# Editing a nanobody against a Cytophagales DUF6922 protein

The target is a DUF6922 domain-containing protein from Cytophagales, possibly one domain of a longer chain. The site combines helices and loops, with aromatic, aliphatic and charged side chains.

Target sequence: MNWQKKLFWDIDVTTLDTEKHAGFIMERVLHRGDLDDWNQLKKMYGWARLKEEAIKLRNLDLKTLIFLSTILNIPKDQFRCYSQIQLNQNI

Starting nanobody: EVQLVESGGGVVQPGGSLRLSCVASRIDVSDHSMAWYRQTPGNQRDWLATIFYDGDTIYADSVKGRFTVSRDNAKNTVYLQMNSLRPEDTALYYCRDYRGDYWGQGTLVTVSS

Modelled complex:
């Protein structure tokens, strides 16, 4: 689909490398995409790679982290950014 | 909450150089992908360069080879080194945090003879 116009209007997608920049692409789809975009991510990377990338993501809001934890069946404390999210919300 | 403050803009002759700085607060630039944009009156903001949180960088064709994005994690600062400046580089330059969609106020660069 035309992700340049839908999700990446603010950057030239031809400069993105789907392997090197998987985290950036995944974060954009998770925060701004719809279910069809998520399904495209699954086709592009496969379930195993998505699980591997998800726990390394650095820029997740709490809702997105909970979604990923649930749909991927990964405990929240295995996510790289979980402790930082808790610190930002604590106090 | 999150603030991005650009600086380093000014007036420079064609062929000159400037280094822009973007100091961030309330985010850690080492965990964020950050970008530079520029805007002229009446136009949309043009993407120039991105530095990903792993340090990899990409550039728009119009600036590749002339501009370099970098960062200093200890100072929580992202830089744009601009070389071989041209009159068409005259614009208001913004830094941006992709994750939270935060923008700075911009710093003006004027390239004139």
């Amino acid at each position: 689909m035309n992700w340049q116009k839908k999700l990446f209007w603010d950057i030239d997608v031809t400069t993105l490398d789907t392997e090197k920049h998987a985290g950036f692409i995944m974060e954009r789809v998770l925060h701004r995409g719809d279910l069809d975009d998520w399904n495209q991510l699954k086709k592009m990377y496969g379930w195993a790679r998505l699980k591997e990338e998800a726990i390394k993501l650095r820029n997740l809001d709490l809702k997105t982290l909970i979604f990923l934890s649930t749909i991927l069946n990964i405990p929240k404390d295995q996510f790289r950014c979980y402790s930082q999210i808790q610190l930002n919300q604590n106090i | 909450e999150v603030q991005l403050v650009e600086s380093g803009g000014g007036v420079v002759q064609p062929g000159g150089s400037l280094r822009l700085s973007c100091v961030a607060s309330r985010i850690d630039v080492s965990d964020h992908s950050m970008a530079w944009y520029r805007q002229t009156p009446g136009n949309q903001r043009d993407w120039l360069a991105t530095i990903f949180y792993d340090g990899d960088t990409i550039y728009a064709d119009s600036v590749k080879g002339r501009f370099t994005v970098s960062r200093d994690n200890a100072k929580n600062t992202v830089y744009l080194q601009m070389n071989s400046l041209r009159p068409e580089d005259t614009a208001l330059y913004y830094c941006r945090d992709y994750r939270g969609d935060y923008w700075g106020q911009g710093t003006l660069v004027t390239v004139s003879s």

Every structure here is a model of target and binder together, and every binding outcome is predicted from those models, not measured. Numbering is sequential along each chain, with no antibody scheme. Edits always belong to the binder, and each design is compared with the best design so far.

## p.Tyr59Leu/p.Arg99Trp

Q: What does p.Tyr59Leu/p.Arg99Trp do to the starting nanobody?

A: It is predicted to be beneficial, and both edits are carried forward. In CDR3, Arg99 rests against target Asn59, whereas tryptophan also reaches target His31 and Leu60. CDR2 position 59 only grazes target Thr15, before and after. The broad indole ring plausibly covers more surface, but neither edit is tested alone.

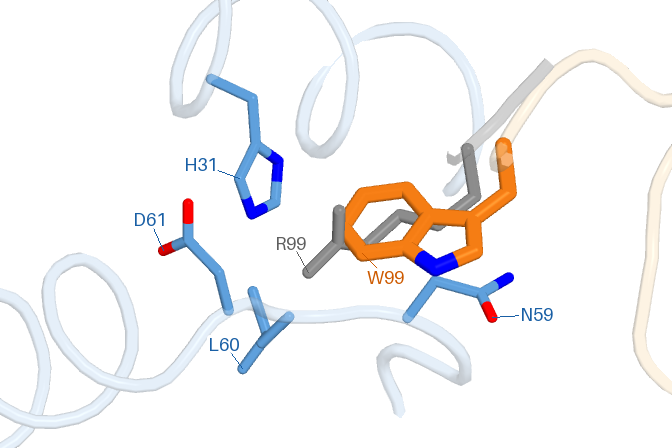
The p.Arg99Trp edit, old side chain in gray and new in orange, with target His31, Asn59, Leu60 and Asp61 in blue. Throughout, dashed lines are the polar contacts of just the one model drawn; the text counts only contacts that most of the models share.

## p.Ser30Glu/p.Tyr98Ser

Q: How does p.Ser30Glu/p.Tyr98Ser fare?

A: Computed binding goes down sharply. CDR1 position 30 keeps its backbone hydrogen bond to target Arg58. In CDR3, Tyr98 lies against target Phe24, while serine merely brushes target Asp10, Arg28 and Arg32. The lost aromatic contact is the likelier cause, though the edits come together.

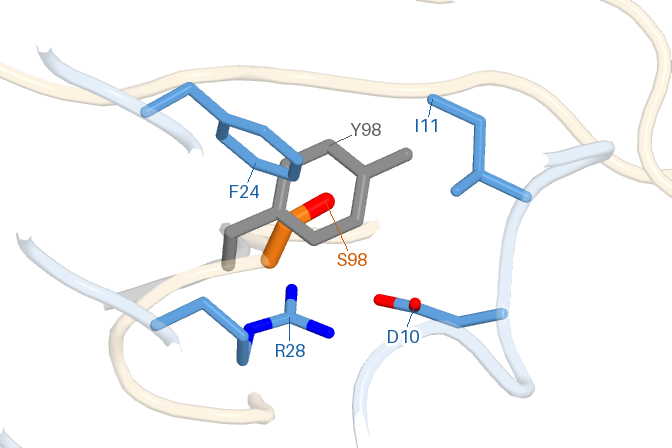
The p.Tyr98Ser edit with target Asp10, Ile11, Phe24 and Arg28.

## p.Tyr98Glu

Q: What happens with p.Tyr98Glu alone?

A: The predicted effect is strongly negative, and the binder can no longer be placed reliably. Target Arg28 and Arg32 might seem to invite an acid, but a carboxylate is probably a poor substitute for a ring against target Phe24.

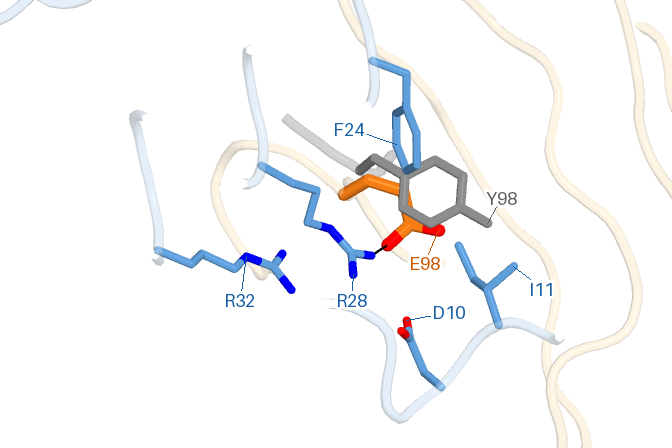
The p.Tyr98Glu edit with target Asp10, Ile11, Phe24, Arg28 and Arg32.

## p.Phe52Tyr

Q: What does the added hydroxyl of p.Phe52Tyr do?

A: It is predicted to impair binding severely, leaving the complex uncertain. Phe52, in CDR2, nestles among target Leu16, His21 and Phe24. This largely hydrophobic spot may offer a hydroxyl neither room nor a partner.

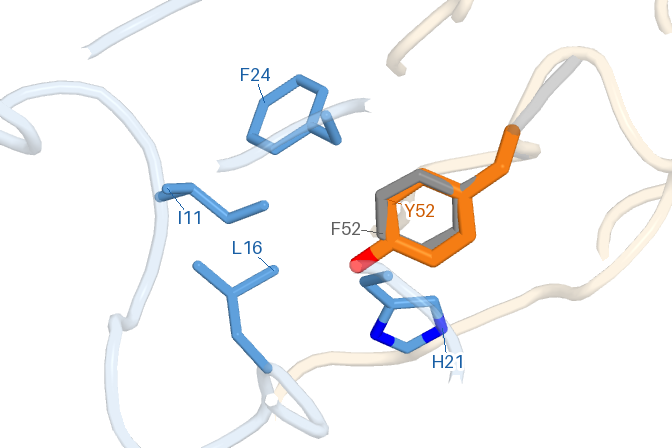
The p.Phe52Tyr variant laid onto the earlier pose, with target Ile11, Leu16, His21 and Phe24.

## p.Arg96Ile/p.Tyr98Leu

Q: What comes of two aliphatic residues in CDR3, p.Arg96Ile/p.Tyr98Leu?

A: The pair is predicted to be highly deleterious, and no dependable arrangement emerges. Isoleucine cannot make Arg96's salt bridge to target Asp10, and leucine removes the ring that meets target Phe24. Either loss could be responsible.

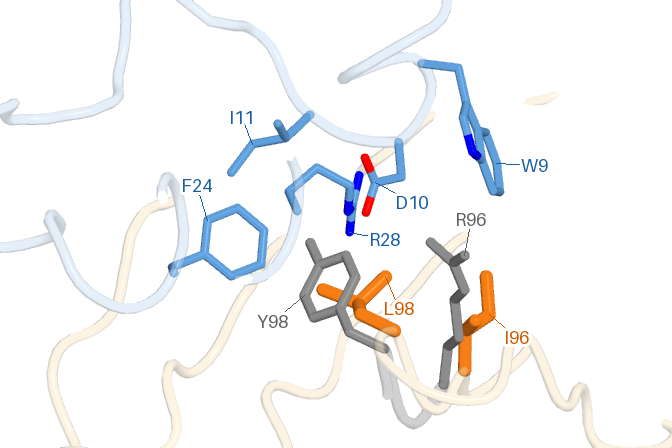
The p.Arg96Ile/p.Tyr98Leu edits with target Trp9, Asp10, Ile11, Phe24 and Arg28.

## p.Ile58Phe

Q: How does p.Ile58Phe change the picture?

A: Computed binding falls steeply, and the binder's position becomes unclear. Ile58, in CDR2, sits against target Ile11 and Thr15. Phenylalanine is also hydrophobic, so its larger, rigid shape is the probable obstacle.

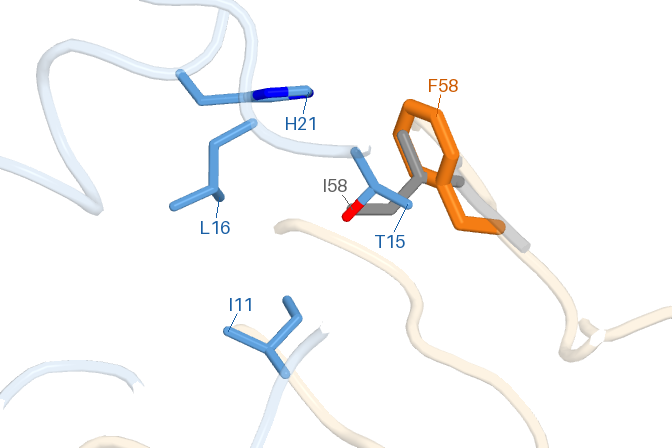
The p.Ile58Phe edit with target Ile11, Thr15, Leu16 and His21.

## p.Phe52Leu/p.Tyr53Trp

Q: What follows from p.Phe52Leu/p.Tyr53Trp in CDR2?

A: The predicted effect is large and negative, with no trustworthy model of the complex. Leucine takes away the ring among target Leu16, His21 and Phe24. Tryptophan replaces a tyrosine that hydrogen-bonds to target Glu27 and leans on target Arg58. Both shapes may matter, but their effects cannot be separated.

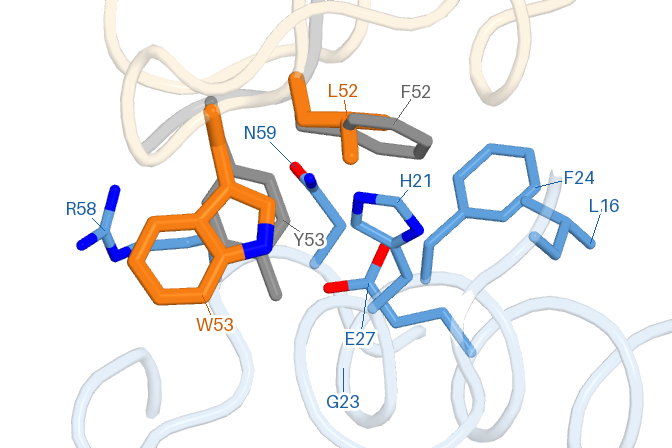
The p.Phe52Leu/p.Tyr53Trp variant laid onto the earlier pose, with target Leu16, His21, Gly23, Phe24, Glu27, Arg58 and Asn59.

## p.Arg96Tyr

Q: Binder Arg96 lies near like charges, so what does p.Arg96Tyr do?

A: It is predicted to impair binding greatly. Tyrosine removes the positive charge near target Arg28 and Arg32, but gives up the salt bridge to target Asp10 and only skims target Arg28. Elsewhere, binder Asp61 nears the similarly charged target Asp12, and target Ile11 trades binder Ile58 for Tyr98. The salt bridge appears to outweigh any repulsion.

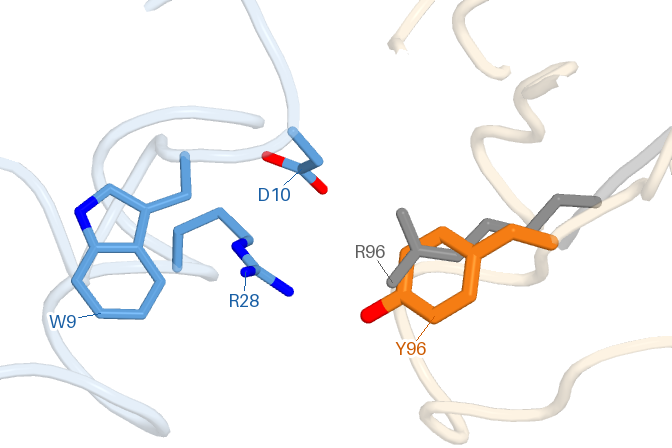
The p.Arg96Tyr edit with target Trp9, Asp10 and Arg28.

## p.Ser33Arg/p.Ile58Phe

Q: What is the result of p.Ser33Arg/p.Ile58Phe?

A: Computed binding drops heavily, and the docking is unresolved. Ser33, in CDR1, is tucked against target Phe24, where arginine might crowd the interface. However, p.Ile58Phe causes a large predicted loss by itself, so arginine's role is unknown.

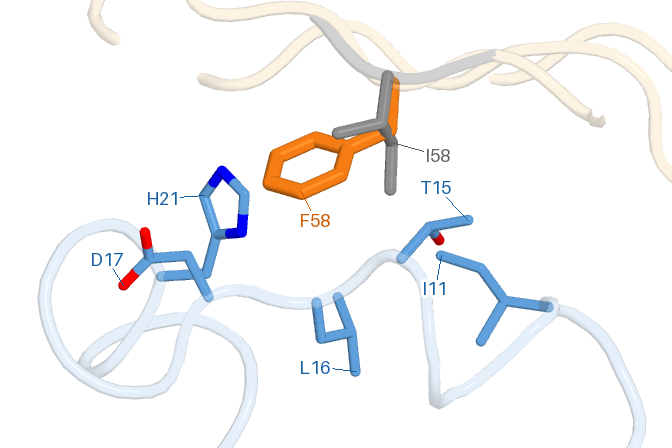
The variant carrying p.Ile58Phe laid onto the earlier pose, with target Ile11, Thr15, Leu16, Asp17 and His21.

## p.Asp54Gln

Q: What does p.Asp54Gln do in CDR2?

A: It is predicted to be neutral and is not kept. Aspartate hardly reaches target Lys20, while the longer glutamine hydrogen-bonds to that residue's backbone. Binder Asp56 also settles against target His21. These gains may only offset the loss of a negative charge near a lysine.

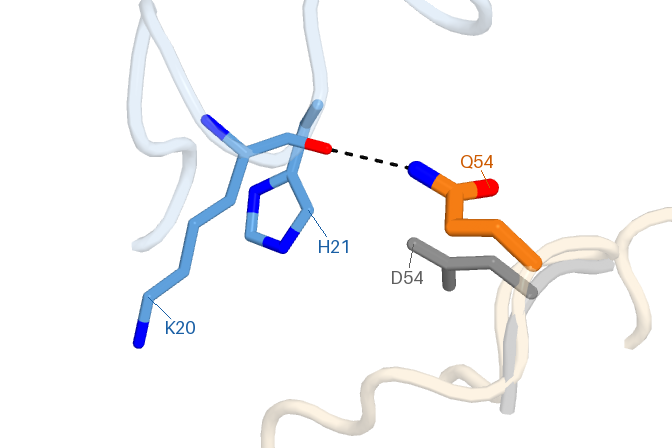
The p.Asp54Gln edit with target Lys20 and His21.

## p.Ile58Lys/p.Trp99Arg

Q: How do two positive charges, p.Ile58Lys/p.Trp99Arg, play out?

A: They are predicted to be strongly deleterious, and the binder docks differently. Position 58 leaves target Ile11 and Thr15 for target Asp77, Phe79, Arg80 and Ser83. Position 99 leaves target His31, Asn59 and Leu60 for a salt bridge with target Glu52, beside the like charge of target Arg49. Since the starting design tolerates Arg99, lysine in a hydrophobic contact is the stronger suspect.

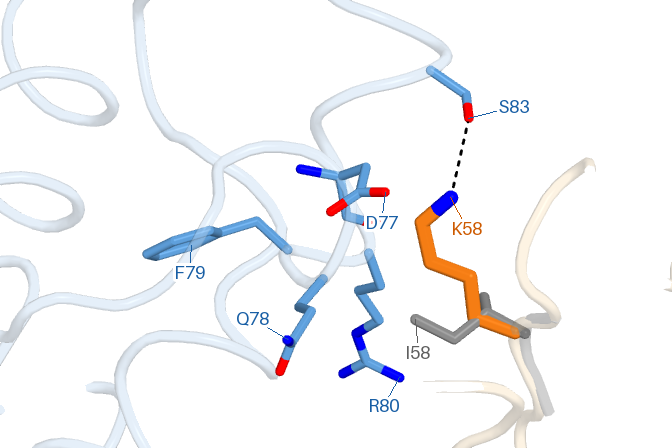
The p.Ile58Lys edit, with the old binder laid onto the new pose, beside target Asp77, Gln78, Phe79, Arg80 and Ser83.

## p.Ser30Arg/p.Arg96Ile

Q: What about p.Ser30Arg/p.Arg96Ile?

A: Computed binding goes far down, with no convincing placement. Ser30 bonds to target Arg58 through the backbone, and arginine here could bring like charges together. Losing the salt bridge to target Asp10 could also explain the result, as with the other edits at position 96.

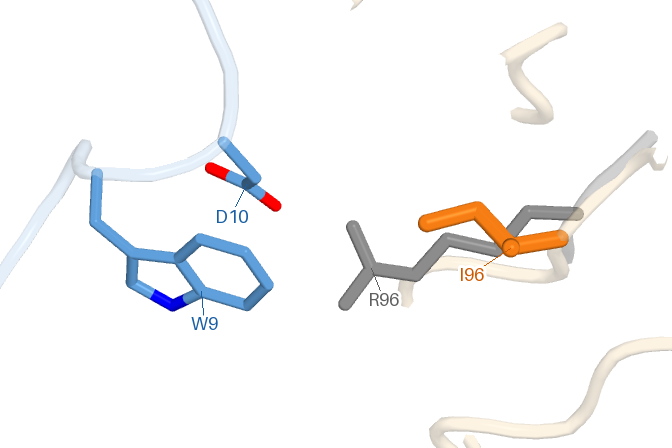
The p.Arg96Ile edit with target Trp9 and Asp10.

## p.Asp54Phe

Q: How does a ring fare in p.Asp54Phe?

A: The predicted effect is negative. Phenylalanine lies against target Lys20 and His21, and binder Trp99 reaches target Asp61, but binder Ser33 loses contact with target Phe24. A bulky ring at this polar edge may shift the binder away from its best fit.

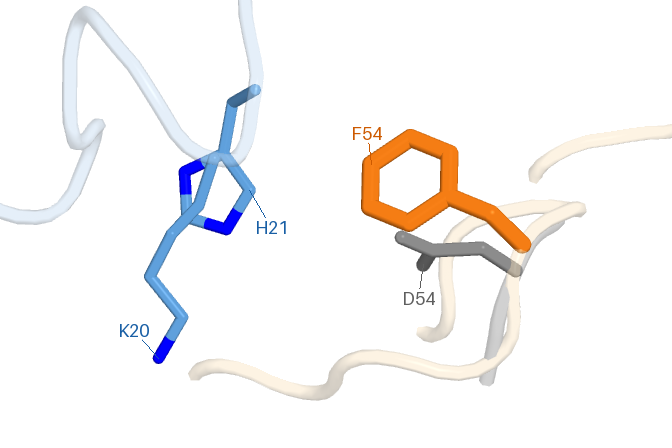
The p.Asp54Phe edit with target Lys20 and His21.

## p.Ile58Val

Q: What does removing one carbon with p.Ile58Val do?

A: It is predicted to improve binding and is carried forward. Valine keeps the contact with target Thr15 but gives up target Ile11, while binder Tyr98 now meets target Asp10. Together with the phenylalanine result, this suggests a tight space where a smaller side chain lets the binder settle.

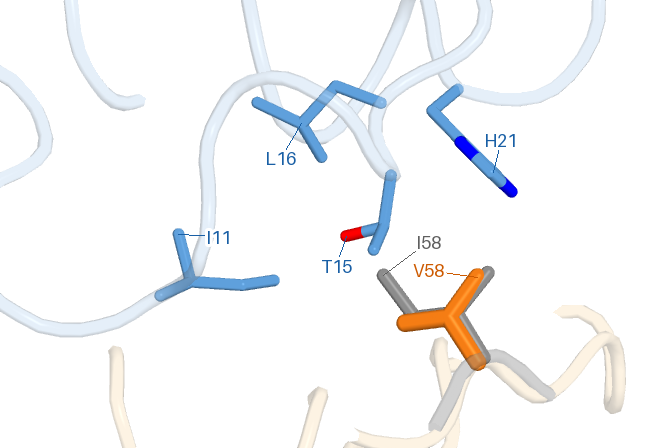
The p.Ile58Val edit with target Ile11, Thr15, Leu16 and His21.

## p.Phe52Tyr/p.Asp54Thr

Q: With Val58 in place, what does p.Phe52Tyr/p.Asp54Thr do?

A: It is predicted to be very deleterious, and the binding mode is uncertain. The hydroxyl again alters the ring that meets target Leu16, His21 and Phe24, which probably suffices. Little can be learned about threonine near target Lys20.

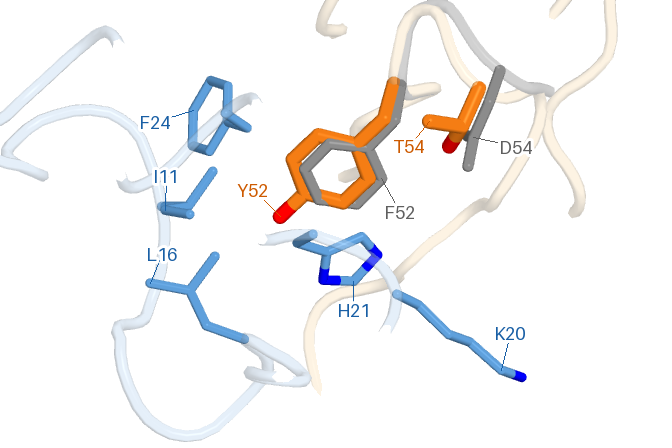
The p.Phe52Tyr/p.Asp54Thr edits with target Ile11, Leu16, Lys20, His21 and Phe24.

## p.Asp54Glu

Q: What comes of lengthening the acid with p.Asp54Glu?

A: Computed binding goes up, and the edit is kept. Where aspartate scarcely meets target Lys20, glutamate hydrogen-bonds to the backbone of target Gly23. Binder Phe52 gains target Ile11, binder Tyr53 bonds to the backbone of target Arg58, and binder Asp56 rests against target His21. Reach and charge together may explain why glutamate helps while glutamine makes no clear difference.

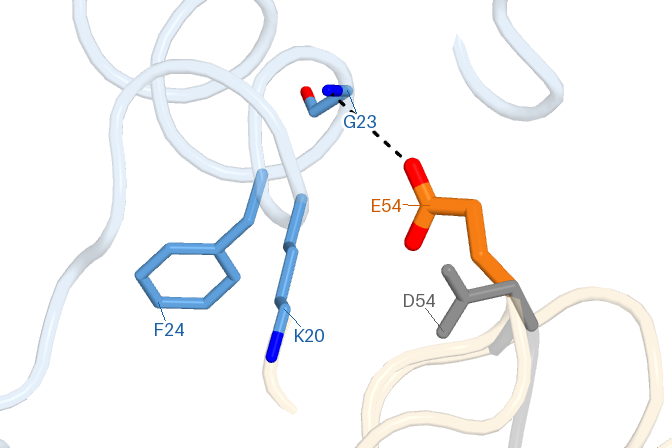
The p.Asp54Glu edit with target Lys20, Gly23 and Phe24.

## What the target wants

The best design overall carries p.Asp54Glu/p.Ile58Val/p.Tyr59Leu/p.Arg99Trp. It has a confidently modelled interface and is predicted to bind far better than the start.

Final sequence: EVQLVESGGGVVQPGGSLRLSCVASRIDVSDHSMAWYRQTPGNQRDWLATIFYEGDTVLADSVKGRFTVSRDNAKNTVYLQMNSLRPEDTALYYCRDYWGDYWGQGTLVTVSS

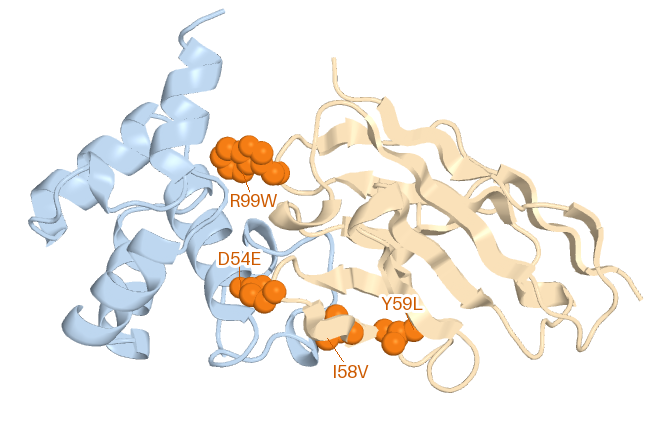
The whole final complex, target pale blue and binder pale orange, with side chains that differ from the start as orange spheres.

The predictions favor binder rings around target Phe24, with phenylalanine at 52 and tyrosine at 98, and binder Arg96 paired with target Asp10. They also favor a small hydrophobic residue at binder 58 beside target Thr15, and a long acid at binder 54 reaching target Gly23. Binder Trp99 seems to suit target His31, Asn59 and Leu60, although it arrives together with Leu59.

The supporting contacts, none tested alone, come from binder Ser30, Asp31 and Tyr53 around target Arg58, and from framework Tyr37 and Trp47 along the target stretch from Asp10 to Thr15.

In the binder, the predictions argue against a hydroxyl on the ring at 52, a bulky ring at 54 or 58, an acid at 98, and giving up the salt bridge at 96.